# Substitutions in a minibinder against a fungal protein-tyrosine-phosphatase

The surface covered by this binder ran along an exposed strand of the target, a protein-tyrosine-phosphatase from Leotiomycetes. Around that strand lay helices bearing both hydrophobic and charged side chains, and loops rich in polar residues.

Target sequence: MSDYSISRPSSPDAFVDTEQDTQDYLTNPFEMAEIFPNIFISSWPTHLPTNITNSLNLTTKDSVGTNGPDGTINHWHAPLKYEGDFSQSLPLILHAITDAVPRIDLSPNPPPHPNAILIYSEDGRNRAAVAVLAYMCTTMDINVVDAFFILKKKKKDISVSGTYLQAIQNHLEPGEKFENVEKEIMRRLTSGFGEVMEKAKADEWMYEAEK

The binder had 66 residues, with three strands and two helices.

Starting sequence: MIIRIYREEDDGELFIVVEILTPDGKFWYFSFRESDSVEEIVRRLRYNIEDDEVLRAAERFVRRFK

Here is the predicted structure of the unmutated complex.
């Protein structure tokens, strides 16, 4: 059932919304991006493209059931409805991605690879993005903050929640970890291009701290 | 809470970035295209922010910023 509006009951309007309001959230056009060779993220797919051999469904809806030419598409489902679901699903998410693409090949001419995975969520910008971040941290042996900035360069229109980032850091082997992942990201974001634009648009920039 | 909204240019395209950090340590990062309407941006905020106080603040500042 499509009831993701119920999974966001922090607003009375969201709790009592109609099917029409739910459809507004679900009407994002199908958009797919290749983040690394053979690793794709997307919004809810209308179909699985023919080059996809593996899928990872991060929504609470049933997986898109298109089989490949020989009927051997590997479908994985790790529904992420509540904040705590990500930590519990993280081993499955990582296994699903590494089963398809065991390592990231960053060479200019990567060798052919038989598998391609599509990782999808409702809008393809939050849960799908953090799944890729987790995979980056484990396969590239980098901290979650570095992974965030690498991913941001590859897909500019992402949306991420710090709860997911902290869950990734908690899952990693001992290594460089930050006391507060969210604060470190903010520290890095405040010193760059945004500060130049902020000065240029001083009357339009809003910055507020709340106790 | 901290809410920062600014424009970022990348490869000739302009993006609107919204960063949110609450006192209890929750963090949201959004990057929208300059061509996205205010209504589209607000819809994506509502989908991704379940805290009504945070959501209302983000919507107010986005509307003022655009």
């Amino acid at each position: 059932m499509s009831d993701y509006s119920i999974s966001r009951p922090s607003s009375p309007d969201a709790f009592v919304d109609t099917e029409q309001d739910t459809q507004d959230y679900l009407t994002n056009p199908f958009e797919m991006a290749e983040i690394f060779p053979n690793i794709f993220i997307s919004s809810w797919p209308t179909h699985l493209p023919t080059n996809i051999t593996n899928s990872l469904n991060l929504t609470t809806k049933d997986s898109v059931g298109t089989n490949g030419p020989d009927g051997t598409i590997n479908h994985w489902h790790a529904p992420l409805k509540y904040e705590g679901d990500f930590s519990q699903s993280l081993p499955l998410i990582l296994h699903a991605i590494t089963d398809a693409v065991p390592r990231i090949d960053l060479s200019p001419n990567p060798p052919p690879h038989p598998n391609a995975i599509l990782i999808y969520s409702e809008d393809g910008r939050n849960r799908a993005a953090v799944a890729v971040l987790a995979y980056m941290c484990t396969t590239m042996d980098i901290n979650v903050v570095d992974a965030f900035f690498i991913l941001k360069k590859k897909k500019k229109d992402i949306s991420v929640s710090g709860t997911y980032l902290q869950a990734i850091q908690n899952h990693l082997e001992p290594g460089e970890k930050f006391e507060n992942v969210e604060k470190e990201i903010m520290r890095r974001l405040t010193s760059g291009f945004g500060e130049v634009m902020e000065k240029a648009k001083a009357d339009e920039w809003m910055y507020e701290a709340e106790k | 809470m901290i809410i920062r909204i600014y424009r970022e240019e990348d490869d000739g395209e302009l993006f609107i970035v919204v960063e949110i950090l609450t006192p209890d340590g929750k963090f949201w990062y959004f990057s929208f295209r300059e061509s996205d309407s205010v209504e589209e941006i607000v819809r994506r905020l509502r989908y991704n922010i379940e805290d009504d106080e945070v959501l209302r603040a983000a919507e107010r500042f986005v509307r003022r910023f655009k």

At the start, the binder's third strand paired with the target, with backbone hydrogen bonds from Phe27, Tyr29 and Ser31 to target Gly162, Val160 and Ile158. Its first helix faced the loop around target Asp123. All structures and effects on binding described here were computed, not measured. Each variant was made from the running best and compared with it.

## F27W

Predicted binding was greatly improved by F27W. In the binder's third strand, Phe27 had rested against target Gly162, Glu182, Ile185 and Met186. Tryptophan kept the backbone bond to Gly162 and the other three contacts, and added target Val160 as the binder shifted. Its larger ring probably filled the space between the target's strand and helix more completely. This variant became the running best.

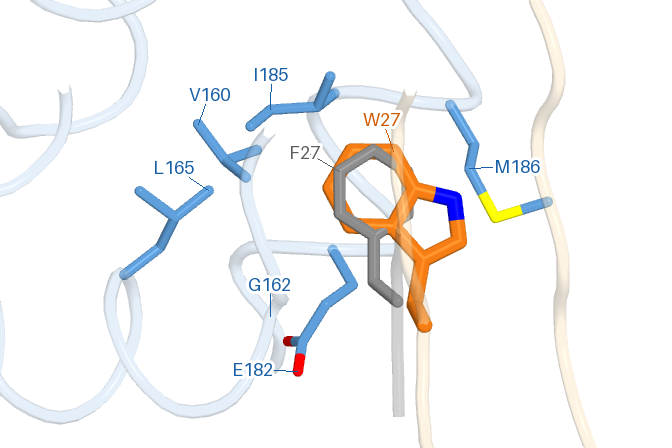
F27W, with the old side chain in gray, the new one in orange, and target residues including Val160, Ile185 and Met186 in blue. Dashes in these pictures mark polar contacts in a single prediction; the text counts only contacts that most of the models share.

## L21F

L21F, in the second strand, reduced predicted binding and was dropped. Leucine had lain against target Met186, whereas phenylalanine met target Lys183. Trading a hydrophobic partner for a charged one may have made the ring a poorer fit in this setting.

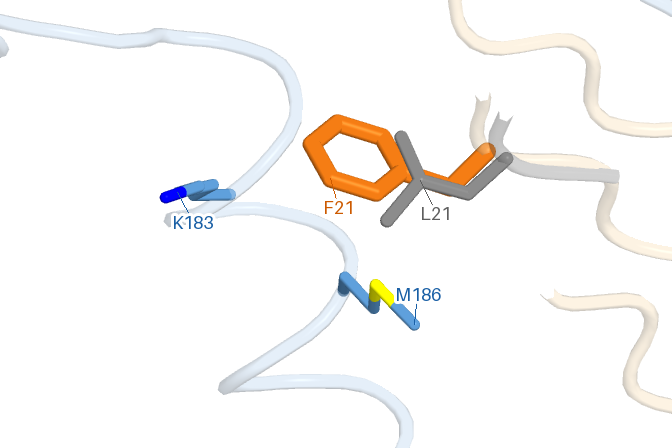
L21F beside target Lys183 and Met186.

## E8T + G25Y + R33K + F65I

Together, E8T + G25Y + R33K + F65I greatly reduced predicted binding. Binder Glu8 and Arg33 had formed salt bridges with target Lys152 and Asp157, Gly25 had grazed target Glu182, and Phe65 in the second helix had touched target Asp203 and Glu204. The variant could not be placed reliably on the target, so no single substitution could be blamed. None was kept.

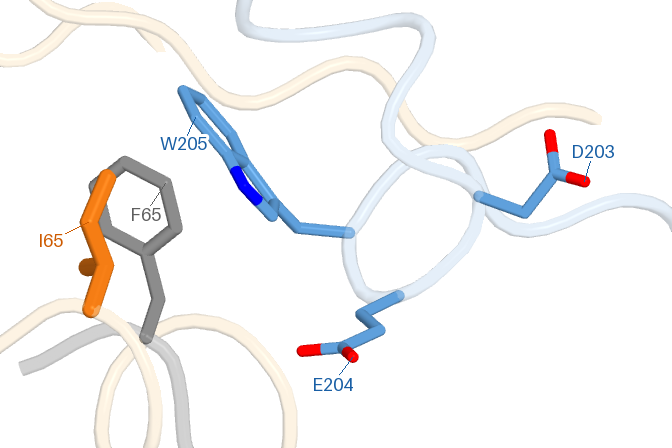
F65I with target Asp203, Glu204 and Trp205.

## W27K

With W27K, predicted binding was sharply reduced, and no dependable bound arrangement emerged. Lysine might seem a good partner for target Glu182, but binder Trp27 had also covered target Val160, Ile185 and Met186. A flexible, charged chain probably could not replace a broad ring on that patch. Tryptophan stayed.

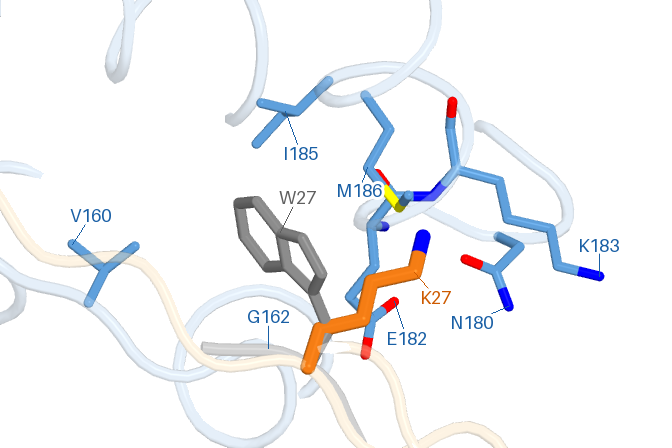
W27K laid onto the earlier design's pose, near target Val160, Glu182, Ile185 and Met186.

## R64M

Predicted binding was reduced by R64M, which was discarded. Arg64, in the binder's second helix, had only brushed target Tyr207, and methionine found no lasting partner. The binder moved, and its Tyr47 lost hydrogen bonds to target Asp24 and Asn28. The local contacts did not explain the result.

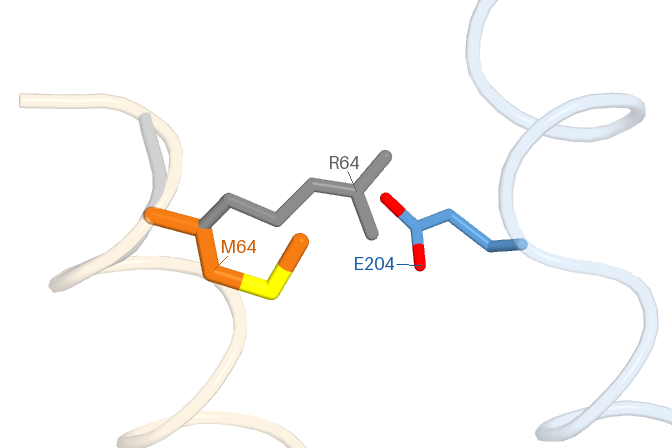
R64M near target Glu204, with the old binder laid onto the new pose.

## E19L

E19L greatly improved predicted binding. On the binder's second strand, Glu19 had made only marginal contact with target Met186 and Leu189. Leucine settled against Met186, while binder Trp27 gained contacts with target Gly162 and Leu165. Burying a carboxylate costs it its surrounding water, so a nonpolar side chain likely suited this hydrophobic helix face better. The running best now carried F27W + E19L.

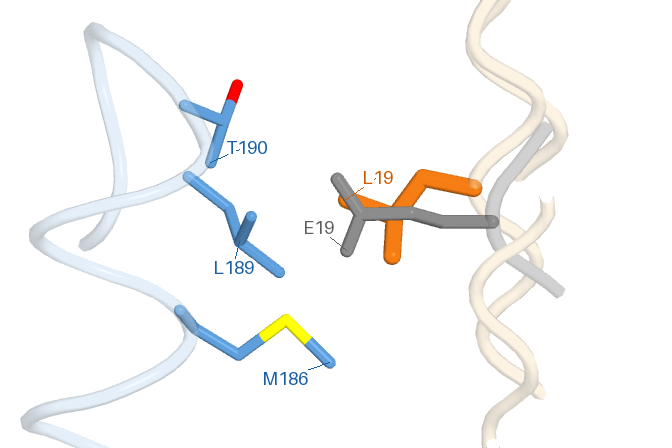
E19L beside target Met186, Leu189 and Thr190.

## I2K

I2K left predicted binding much reduced and was set aside. Ile2, on the binder's first strand, had nestled against target Val196 and Ala200; lysine lay against target Trp205 instead. In the shifted complex, binder Trp27 gained target Val181 but lost Val160 and Met186, and binder Arg44 lost its salt bridge to target Asp123. Removing one hydrophobic contact may have disturbed the wider fit in this design.

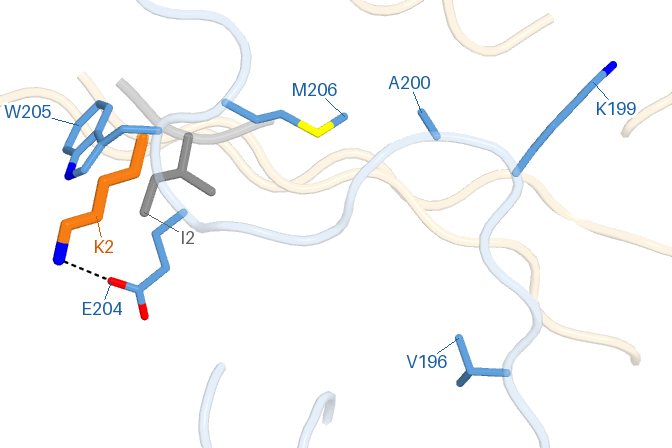
I2K with target residues including Val196, Ala200 and Trp205.

## I3Y + E8N + Y47W + E50D

A large reduction in predicted binding followed I3Y + E8N + Y47W + E50D. Binder Tyr3 reached target Glu210, and Trp47 in the first helix spread across target Asp24, Tyr25, Asn28, Glu122 and Asp123. However, binder Asn8 gave up the salt bridge to target Lys152, the shorter Asp50 lost the hydrogen bond to target Glu83, and Ser31 lost its backbone pairing with target Ile158. These losses plausibly outweighed the added packing, and the running best stood.

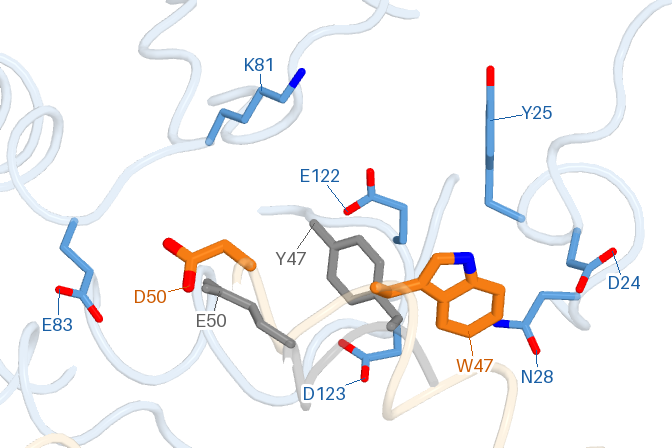
Y47W and E50D near target Tyr25, Asn28, Glu83, Glu122 and Asp123.

## M1A + I3N + E40G + E50Y

M1A + I3N + E40G + E50Y strongly reduced predicted binding and was rejected. Binder Met1 had shared a backbone hydrogen bond with target Met206, which alanine did not keep. In a binder loop, Glu50 had touched target Tyr82 and bonded to the backbone of target Glu83, while tyrosine only skimmed that region. Binder Ile3 and Glu40 had contributed little contact, though glycine may have destabilized the first helix. The effects could not be separated.

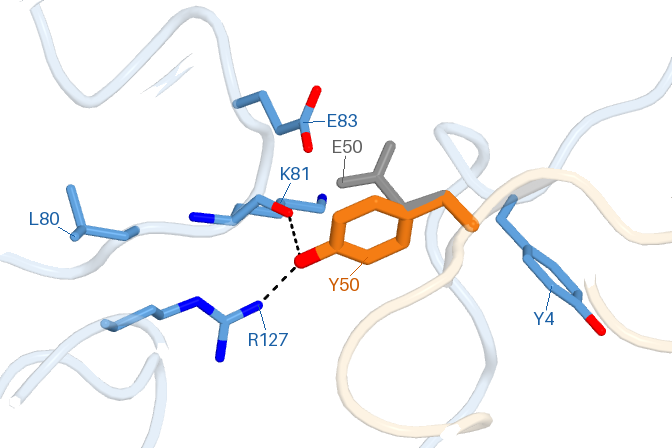
E50Y near target Tyr4, Lys81 and Glu83, with the old binder laid onto the new pose.

## R33Y

Predicted binding was reduced with R33Y, in the third strand. Both side chains lay against target Asp157, but only arginine could form a salt bridge with it. Binder Asn48 also lost a hydrogen bond to target Arg127. Charge pairing appeared to matter here, and arginine was retained.

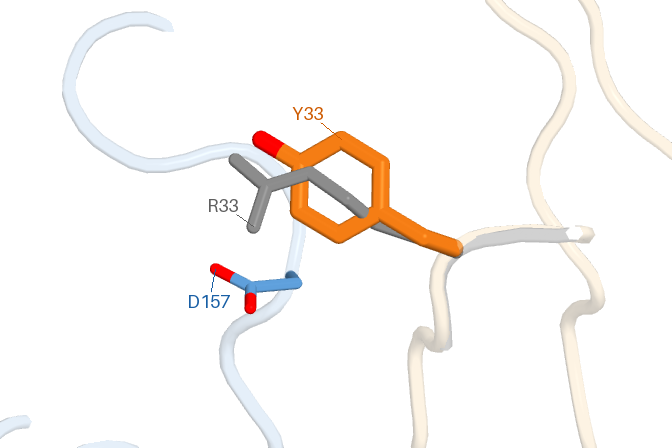
R33Y beside target Asp157, with the old binder laid onto the new pose.

## F61I

F61I left predicted binding essentially unchanged. In the running best, Phe61 of the second helix had only a glancing contact with target Trp205, and isoleucine made no persistent one. There was apparently little to lose, and the substitution was not adopted.

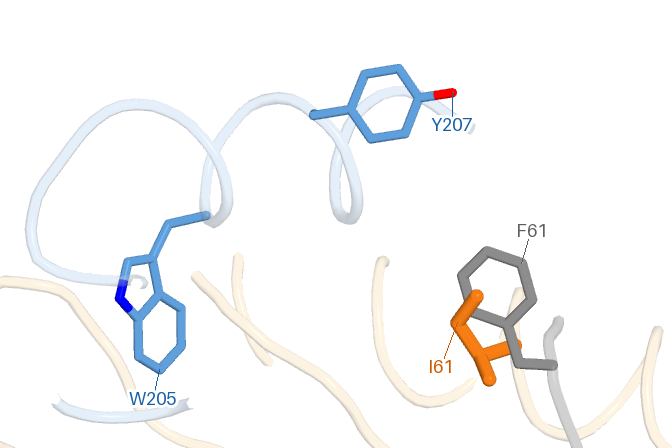
F61I with target Trp205 and Tyr207.

## I2K + R4L + L21F + Y47I

The combination I2K + R4L + L21F + Y47I improved predicted binding and became the running best. As the binder repositioned, its Lys2 had no stable partner and Leu4 lightly touched target Met186 and Met197. Binder Leu21 had by then been lying against target Met197 and Ala200; Phe21 instead covered target Glu182 and Met186, the latter released by binder Trp27. Binder Ile47 kept the tyrosine's contact with target Glu122 and exchanged Arg127 for Asp123.

I2K and L21F had each reduced predicted binding when tried alone in earlier designs. Either the new surroundings suited them better or the other substitutions outweighed their cost, so the credit belonged to the set.

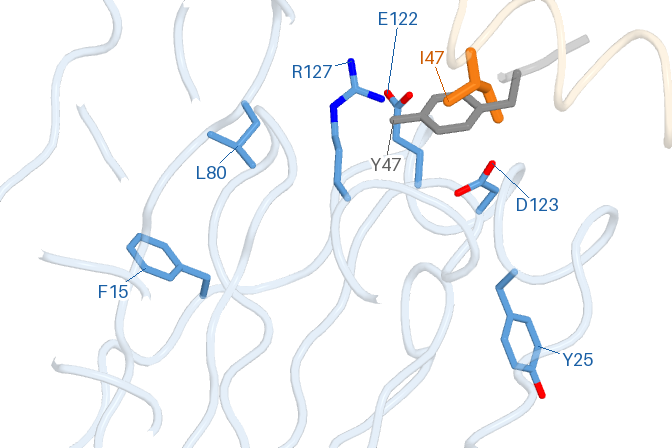
Y47I with target residues including Tyr25, Glu122, Asp123 and Arg127.

## L4H + I5Y + F21L + R64K

Predicted binding was reduced by L4H + I5Y + F21L + R64K, and none was carried forward. On the binder's first strand, His4 pressed closer to target Met186, but Tyr5 lost the isoleucine's contact with target Met206. Binder Leu21 kept target Glu182 without reaching Met186, and Lys64 lost a faint contact with target Trp205. The lost packing on the methionines may have contributed, although the binder also moved and gained contacts elsewhere.

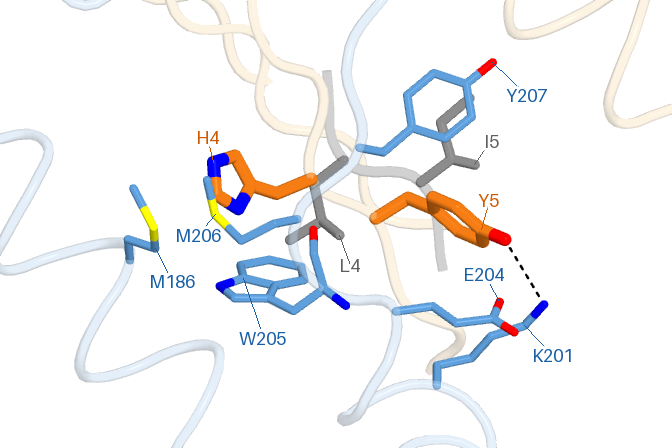
L4H and I5Y near target Met186, Trp205 and Met206, with the old binder laid onto the new pose.

## E8K + F21V + S31R + R64L

E8K + F21V + S31R + R64L greatly reduced predicted binding and gave no trustworthy model of the complex. E8K reversed the charge that had paired with target Lys152, and S31R put a bulky cation where serine had bonded to the backbone of target Lys156. Repulsion and crowding were plausible causes, as was losing the binder's Phe21 ring from target Met186. Binder Arg64 had been peripheral. The variant was discarded.

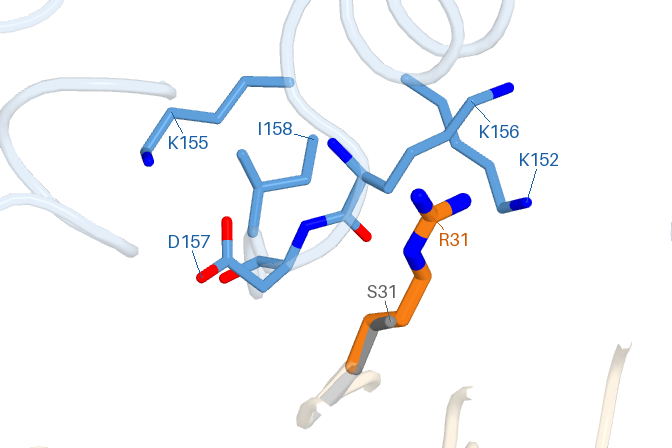
S31R laid onto the earlier design's pose, near target Lys152, Lys156, Asp157 and Ile158.

## L4R + F15L + I47K + F61M

With L4R + F15L + I47K + F61M, predicted binding was heavily reduced. Binder Arg4 gained a salt bridge to target Glu204, and Met61 extended the contact with target Met206 to Trp205 and Tyr207. Against that, Leu15 in the binder's second strand lost target Asp157, Lys47 left target Glu122 and Asp123, and binder Arg44 lost its salt bridge to Asp123. Gains near the target's tail seemingly could not offset a loosened first helix, and the running best remained.

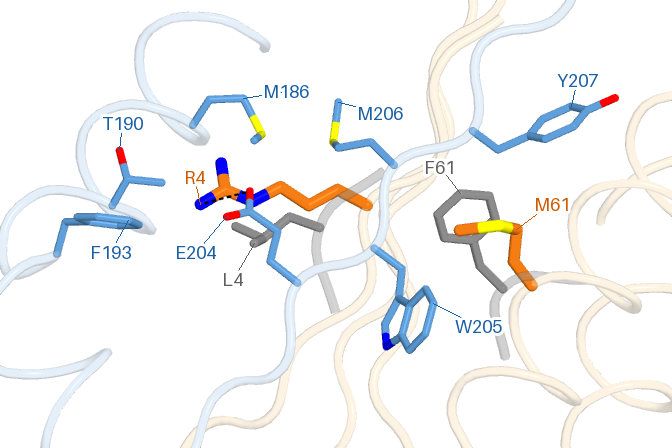
L4R and F61M with target residues including Glu204, Trp205, Met206 and Tyr207.

## M1R

Predicted binding was about the same after M1R. Neither side chain at the binder's N-terminus held on to the target, and methionine was kept. Elsewhere, binder Tyr29 gained contact with target Ile158 and binder Arg44 lost its salt bridge to target Asp123, suggesting that this bridge alone was not decisive.

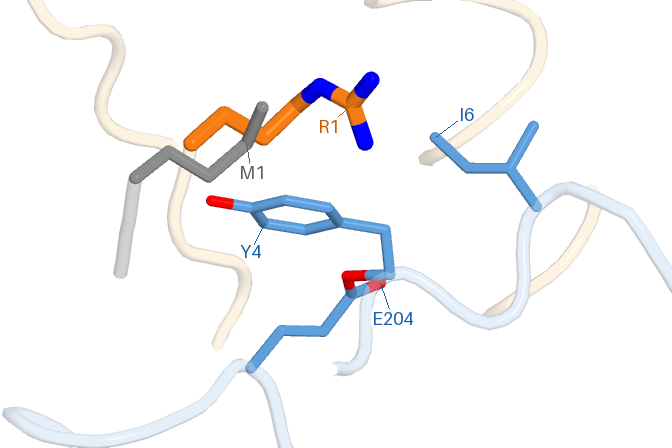
M1R with target Tyr4, Ile6 and Glu204.

## Y29N

Y29N greatly reduced predicted binding and was not kept. From the middle of the binder's third strand, Tyr29 had lain against target Phe148, Lys152, Val160 and Leu189. Asparagine preserved the backbone bond to Val160 and hydrogen-bonded to Lys152, but the packing vanished and nearby salt bridges rearranged. Strand pairing and a polar contact apparently could not stand in for the ring.

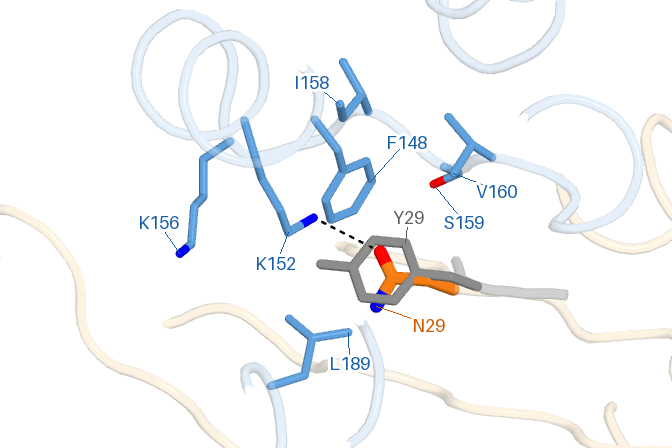
Y29N among target residues including Phe148, Lys152, Val160 and Leu189.

## The resulting design

The best design overall carried I2K + R4L + E19L + L21F + F27W + Y47I. Its predicted binding was greatly improved over the start, and its interface was modelled with confidence.

Final sequence: MKILIYREEDDGELFIVVLIFTPDGKWWYFSFRESDSVEEIVRRLRINIEDDEVLRAAERFVRRFK

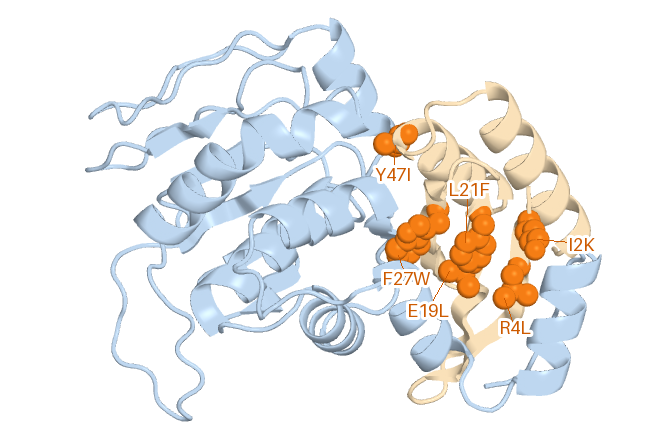
The whole final complex, with the target in pale blue, the binder in pale orange, and side chains that differ from the start as orange spheres.

## What this target wanted from a binder

The predictions favored a binder strand paired with target Ile158 to Gly162, with hydrophobic side chains covering the neighbouring helices. Single substitutions gave the clearest support to tryptophan at binder position 27, tyrosine at 29 and leucine at 19. Phenylalanine at 21 and isoleucine at 47 were favored only as part of a combination.

Around this core, the predictions favored complementary polar groups, notably binder Arg33 against target Asp157. Combined variants gave less direct support for an acid at binder position 8 facing target Lys152, a small hydrogen-bonding residue at 31, glutamate at 50, and a first helix seated against target Glu122 and Asp123. Binder positions 1 and 61 each tolerated the single substitution tried.

The predictions disfavored charge at binder positions 19 and 27, a small polar residue at 29, and probably added positive charge facing target Lys152 and Lys156. Extra contacts at the rim did not rescue variants that had lost contacts nearer the centre.